# Substitutions in a minibinder against an immunoglobulin V-set domain-containing protein

The target is an immunoglobulin V-set domain-containing protein from Carangaria, possibly a single domain of it. The site is a largely hydrophobic surface of β-strands with adjoining loops.

Target sequence: MRHQIFIIAFLQGALVESLKEVPGYLGANVTLWSGADPSWKLSKIEWSVFSNNTWIATYRKGRTNIERISRYKGRLSLNISSGDLTIHNLTREDAMEYTVDLINTMKNGTVNKIKLKVMQRLKKPSVKKLVTASVEGGCFVVFDCSSQDQDVDLSWEVGPLTKTAYNMSNPDGKPGVLLAFLSTTQKPVHFTCTSSRTTERASNAVTAECDGKVKENMIA

Starting binder, 67 residues: QNVDFTPEFLKILFEYPEKVAKEYQDEYPDRFQKLFDLKDKIKKGQTEYAEEFLRNFLILIRDIANQ

Folding the sequences together gives this model.
Amino acid sequence: MRHQIFIIAFLQGALVESLKEVPGYLGANVTLWSGADPSWKLSKIEWSVFSNNTWIATYRKGRTNIERISRYKGRLSLNISSGDLTIHNLTREDAMEYTVDLINTMKNGTVNKIKLKVMQRLKKPSVKKLVTASVEGGCFVVFDCSSQDQDVDLSWEVGPLTKTAYNMSNPDGKPGVLLAFLSTTQKPVHFTCTSSRTTERASNAVTAECDGKVKENMIA
Amino acid sequence: QNVDFTPEFLKILFEYPEKVAKEYQDEYPDRFQKLFDLKDKIKKGQTEYAEEFLRNFLILIRDIANQ
Repeated sequence: MRHQIFIIAFLQGALVESLKEVPGYLGANVTLWSGADPSWKLSKIEWSVFSNNTWIATYRKGRTNIERISRYKGRLSLNISSGDLTIHNLTREDAMEYTVDLINTMKNGTVNKIKLKVMQRLKKPSVKKLVTASVEGGCFVVFDCSSQDQDVDLSWEVGPLTKTAYNMSNPDGKPGVLLAFLSTTQKPVHFTCTSSRTTERASNAVTAECDGKVKENMIA
Repeated sequence: QNVDFTPEFLKILFEYPEKVAKEYQDEYPDRFQKLFDLKDKIKKGQTEYAEEFLRNFLILIRDIANQ
């Protein structure tokens, strides 16, 4: 049992079965670290996808080939000292499991696997003025905020407000609508919509006041 | 979200939907009727309906503007 476990664990341990998820951003670059021992002099590097060992970047016998697969063409860099692969201008189709096979000059080998997750940076949310209406003593404004990104929270920050101003956001639990009433004595108010997920944020802002410049009941 | 229904705001709140209804009531007859029913309740002193009125009106404006 221990010899069987050693053989299996040695093959799997030498293969490094820690499936690490590496985040990359759409349109940006990502470096997949090979995990090579820094003391190794590499004689062979083979980066692949799929169980069929489709090679996308290779270093063999002093020769580098990074142009094998058309959808990666012109977008790969291979560091032959570290074995690291850089993918430039990431696409959604690059979100795959990658395998690197490394052999040093002493004919020792290792294999690592990396799962590349391609994410999209949050875009600025869109702010649209739905309604502008001048009334006695102030104005009524309605903003809509929307995001092209999925799985984001939308929030409004409004200020500075006096006692005679009013705002309400997200009136039906659906995100993105802000109602405000601003008195004619109210100084300009900043309306900031923020889209967020986890620790990422993106914002867009408008300023509004009531001085009679836009007095139409406009519903766009 | 704190809703502060000052007397000035309530006056505006009731007058503005009537202006919008002149253009859109025929497209959304049931939703405008709900708004006017809520307005009548608030005018009779049932001010607990003011937030429901405002919420329904904002949703209606958003839906009109996004057509």

Initially, binder helix 1 lies against target V131, A133, V135, F140 and F181, and helix 3 against target L130, V131, Y166, V177 and L179. All structures and binding effects described here are computed, not measured. Each step modifies the best design so far.

## Step 1: F5P/Y16L

Binder F5, in the N-terminal loop, has no stable contact, while Y16 in helix 1 rests on target V131, A133 and F140. The pair is predicted to hurt binding and is dropped. The variant cannot be placed reliably, so the loss of a ring and the restricted backbone of proline both remain possible causes.

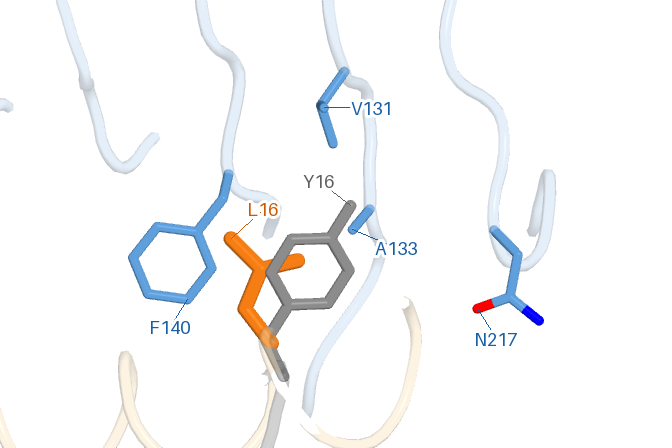
Y16L beside target V131, A133 and F140, with the old side chain gray, the new one orange and target residues blue. In every panel, a dashed line is a polar contact in that particular model; only those that persist from model to model count as bonds in the text.

## Step 2: Y16S/N66Y

Binder Y16 covers the hydrophobic patch around target F140, and N66 in helix 3 grazes target K128 and L130. Carrying both substitutions, the binder is predicted to be weaker than the starting design, which stays. No dependable pose emerges; serine may be too small and polar for the patch.

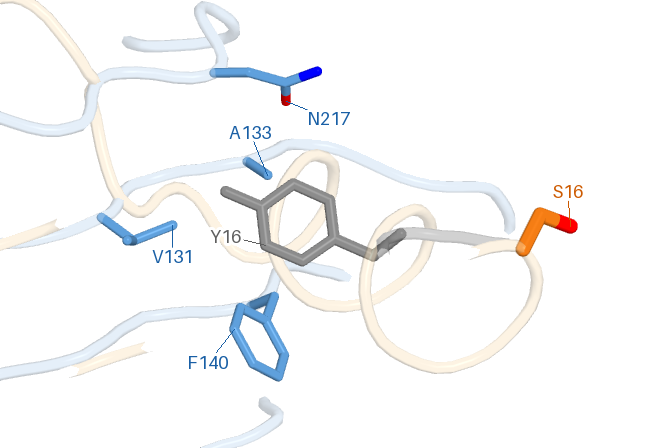
Y16S, overlaid on the earlier design's pose, near target V131, A133 and F140.

## Step 3: L54F/A65L

In binder helix 3, L54 contacts target Y166 and L179, and A65 meets target L130. Given these substitutions, the binder is expected to bind worse, and neither is kept. Its placement is uncertain, but either larger side chain could crowd the helix off the strands.

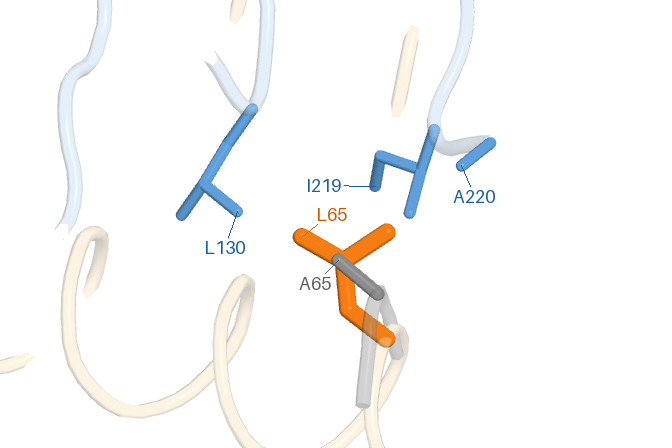
A65L near target L130, I219 and A220.

## Step 4: I12Y/L54Y

Binder I12 in helix 1 touches target V135 and F181, and L54 sits on target Y166 and L179. For predicted binding, the pair is detrimental and is discarded. No reliable pose results. As in step 3, an aromatic ring may fit poorly at binder position 54, though neither step isolates it.

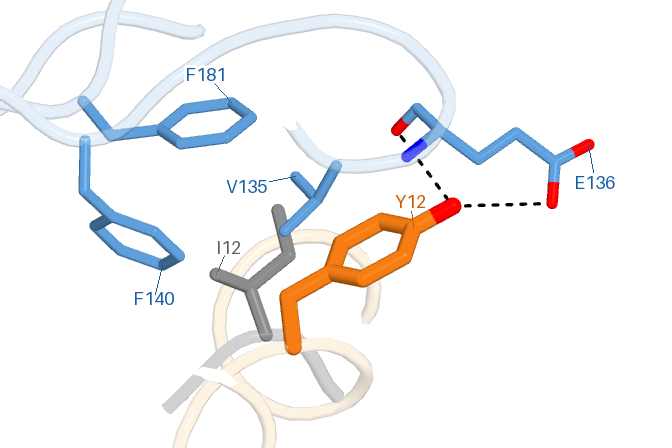
I12Y near target V135, F140 and F181.

## Step 5: Q1K/Y16W

The binder's terminal Q1 makes no lasting contact, whereas Y16 lies on target V131, A133 and F140. The variant is modelled to bind about as strongly as the starting design, which is retained. Binder K1 stays free and W16 meets the same residues as tyrosine, suggesting that the larger ring adds little.

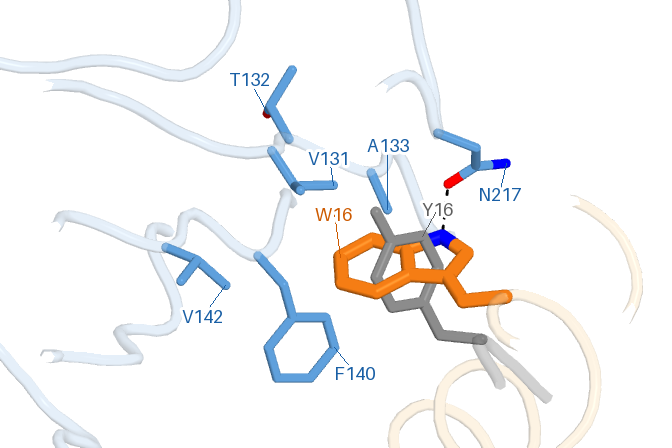
Y16W near target V131, A133, F140 and V142.

## Step 6: Y16L/K19L

Binder Y16 leans on the target's F140 patch, and K19, a turn along helix 1, brushes target S134. In the prediction, the pair seems not to matter and is not adopted. L16 retains only target F140, and L19 skims target N217. Binder Y24 replaces I64 against target I219. Leucine is thus tolerated at position 16 here, hinting that F5P contributes to the loss in step 1.

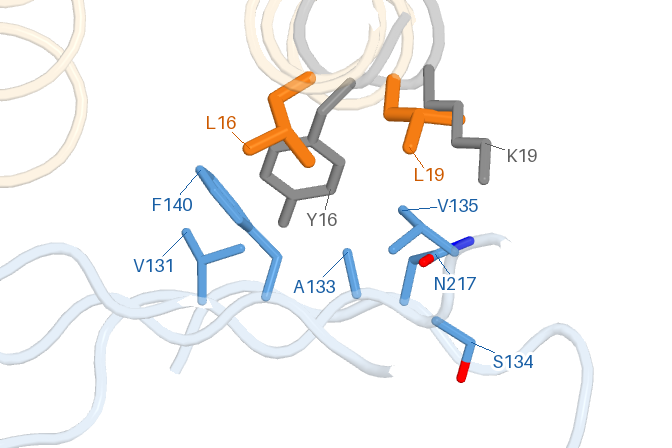
Y16L/K19L near target S134, F140 and N217.

## Step 7: Y16F/D26K

Binder Y16 contacts target V131, A133 and F140, while D26, further along helix 1, has no regular partner. With both substitutions, the binder is predicted to be far stronger and becomes the best design so far.

F16 keeps the tyrosine's contacts and adds target V142 and L179. Binder E15 and L58 gain target V135 and V177, respectively, and binder K19 hydrogen-bonds to the backbone of target S134. Removing the hydroxyl plausibly lets the ring settle deeper among nonpolar side chains. K26 forms no stable contact, but its contribution cannot be excluded.

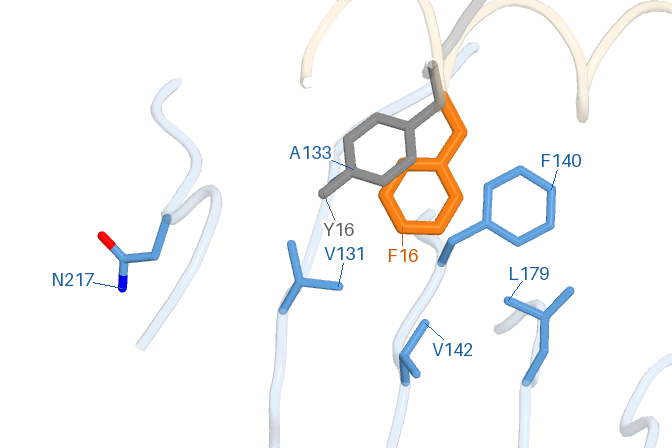
Y16F among target V131, A133, F140, V142 and L179.

## Step 8: Q1M/L58I

Binder Q1 grazes target N167, and L58 in helix 3 nestles among target V142, M168, V177 and L179. If given this pair, the binder is expected to bind far worse, so it is rejected. No trustworthy pose is obtained. Isoleucine's β-branched shape may not suit the space that leucine fills, although Q1M could share the blame.

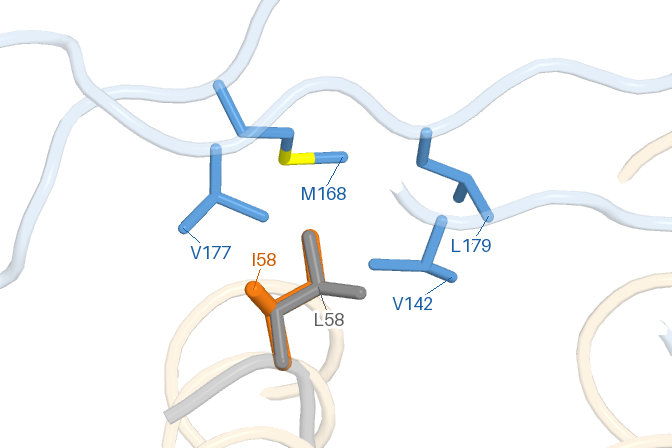
L58I near target V142, M168, V177 and L179.

## Step 9: I12K/I59L

Binder I12 now touches target V135, F140 and F181, and I59 in helix 3 meets target P171. The computed effect on binding is beneficial, and both substitutions are carried forward.

K12 retains target F140 and F181, presumably through its aliphatic stem, and L59 shifts to target M168. Binder V3 gains contact with target T164 and a backbone-to-backbone hydrogen bond with target A165, while binder K19 reaches target N217. Better anchoring of the N-terminal loop may explain the gain, which cannot be assigned to either substitution.

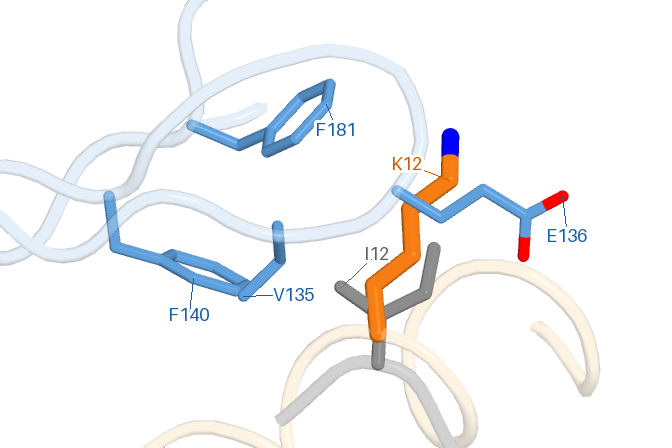
I12K near target V135, E136, F140 and F181.

## Step 10: K12P/F16W

Binder K12 lies on target F140 and F181, and F16 reaches across the patch to target V142 and L179. The variant is predicted to bind less strongly than the best design so far and is dropped. P12 touches target V135 and F181. W16 trades target A133, V142 and L179 for N217 and I219, and binder V3 loses its backbone hydrogen bond. Tryptophan is probably too large to sit as phenylalanine does, and proline may distort the helix.

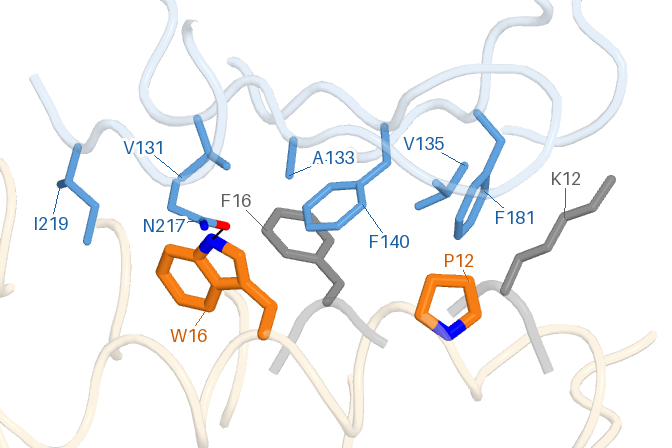
K12P/F16W near target V131, V135, F140, F181 and I219.

## Step 11: I61W/I64L

In binder helix 3, I61 contacts target L130, V131 and V142, and I64 contacts target I219. The pair appears to hurt modelled binding severely and is discarded. W61 meets only target V131 and I219, L64 has no stable partner, and binder V3 loses target T164. The bulky indole may not fit where isoleucine sits.

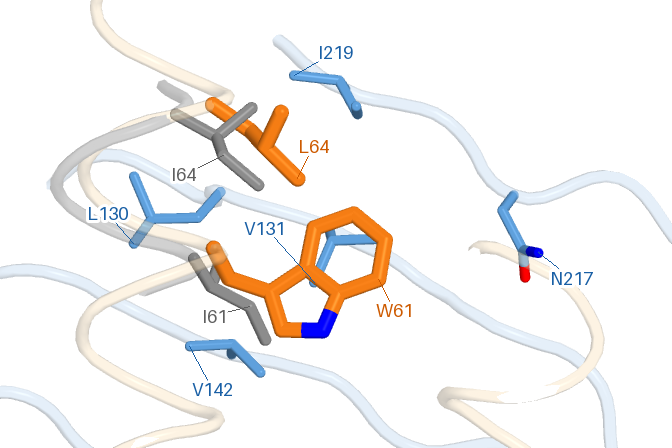
I61W/I64L near target L130, V131, V142 and I219.

## Step 12: L13Y/A65S

Binder L13 in helix 1 rests on target F140, and A65 on target L130. Carrying this pair, the binder is expected to be much weaker, and neither substitution is kept. The pose is unresolved, but both bring hydroxyls to nonpolar contacts, where burial could be costly.

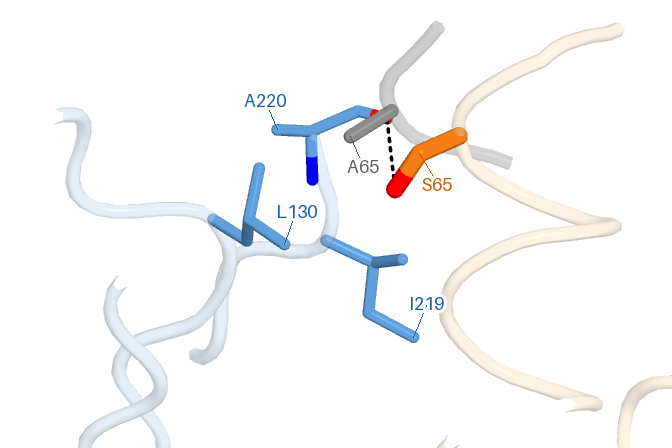
A65S near target L130, I219 and A220.

## Step 13: N2Y/E51M

Binder loop residue N2 lightly touches target K163 and A165 to N167, while E51 in helix 3 lies against target Y166 and hydrogen-bonds to it. Given both substitutions, the binder is predicted to bind worse, and they are dropped. Y2 finds no lasting contact, M51 only grazes target Y166, and binder V3 loses its bond to target A165. Removing the carboxylate may loosen this edge of the interface.

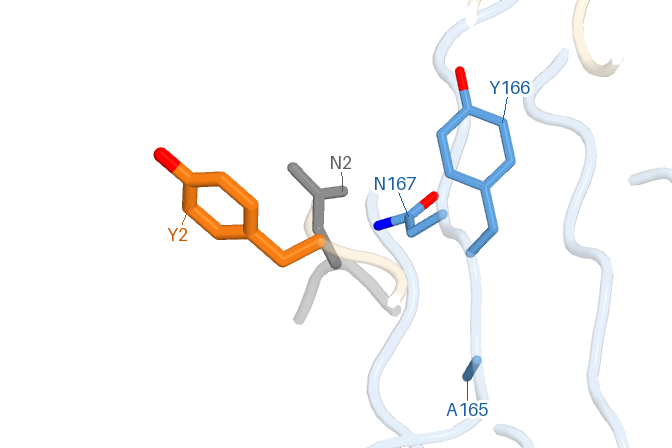
N2Y near target A165, Y166 and N167.

## Step 14: E23K/T47I

Binder E23 in helix 1 brushes target N217, and T47 in helix 3 has no stable contact. For predicted binding the pair is beneficial, and both are carried forward. K23 skims target M218 and I47 remains unengaged, while binder E15 gains a hydrogen bond to the backbone of target E136. The substituted residues' own contacts do not explain the gain.

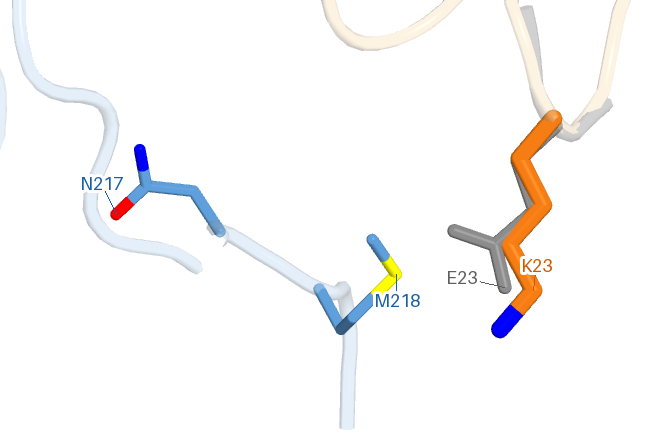
E23K near target N217 and M218.

## Step 15: L59Y/R62K

In binder helix 3, L59 sits on target M168, and R62 now only grazes target L130, D144 and V177. The variant is computed to bind less strongly than the best design so far and is not adopted. Y59 adds target P171 and a hydrogen bond to the backbone of target S169, and K62 forms a salt bridge with target D144. Binder E15, however, loses its hydrogen bond. The new polar contacts may not repay their desolvation.

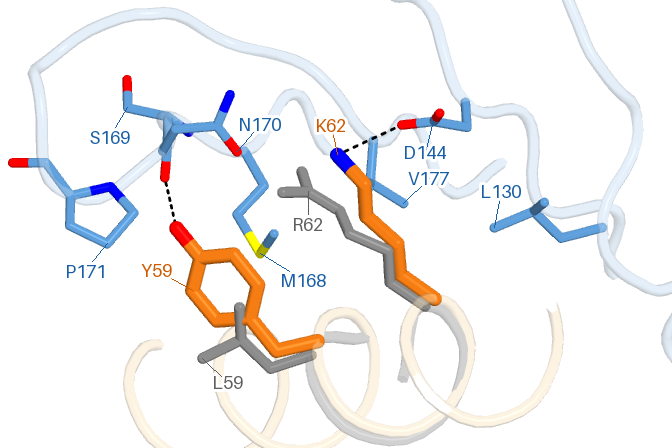
L59Y/R62K near target D144, M168, S169 and P171.

## Step 16: L13I/E15L

In binder helix 1, L13 touches target F140. E15 lies on target V135 and bonds to the backbone of target E136, despite their like charges. The pair is predicted to hurt binding greatly and is rejected. I13 contacts target F140 and L179, but L15 disengages, and binder V3 and R55 lose contacts. Loss of the glutamate's bond and β-branching within the helix are both plausible causes.

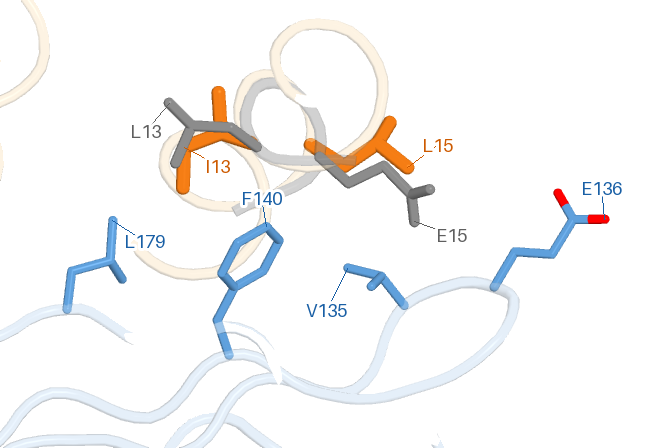
L13I/E15L near target V135, E136, F140 and L179.

## The I12K/Y16F/E23K/D26K/T47I/I59L design

The best design overall combines steps 7, 9 and 14. It has a confidently modelled interface and is predicted to bind far better than the start.

Final sequence: QNVDFTPEFLKKLFEFPEKVAKKYQKEYPDRFQKLFDLKDKIKKGQIEYAEEFLRNFLLLIRDIANQ

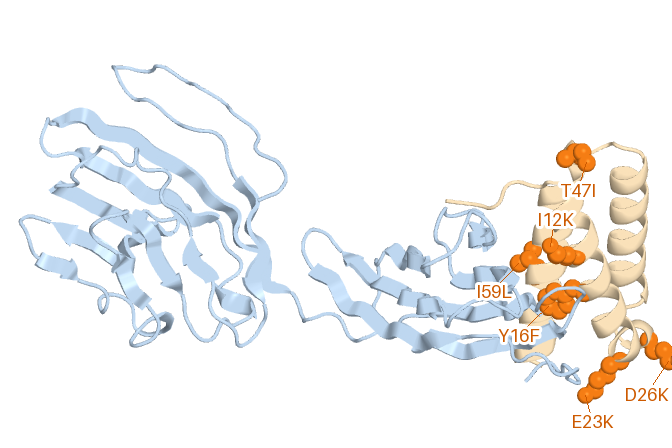
The final complex, with the target pale blue, the binder pale orange and side chains that differ from the start as orange spheres.

Because substitutions come in pairs, preferences at single positions are inferences. The predictions favor a closely fitted hydrophobic core: binder F16 on the patch around target F140 and V142, L58 against target M168, V177 and L179, and I61 against target L130 and V131. Modest nonpolar side chains suit binder positions 13, 54, 59, 64 and 65, and lysine is accepted at 12.

At the rim, the predictions favor keeping the hydrogen bonds from binder V3, E15 and K19 to the target backbone, and from binder E51 to target Y166. They disfavor variants with proline at binder position 5 or 12, serine at 16, aromatic rings at 13, 54, 59 or 61, or isoleucine in place of leucine at 13 or 58.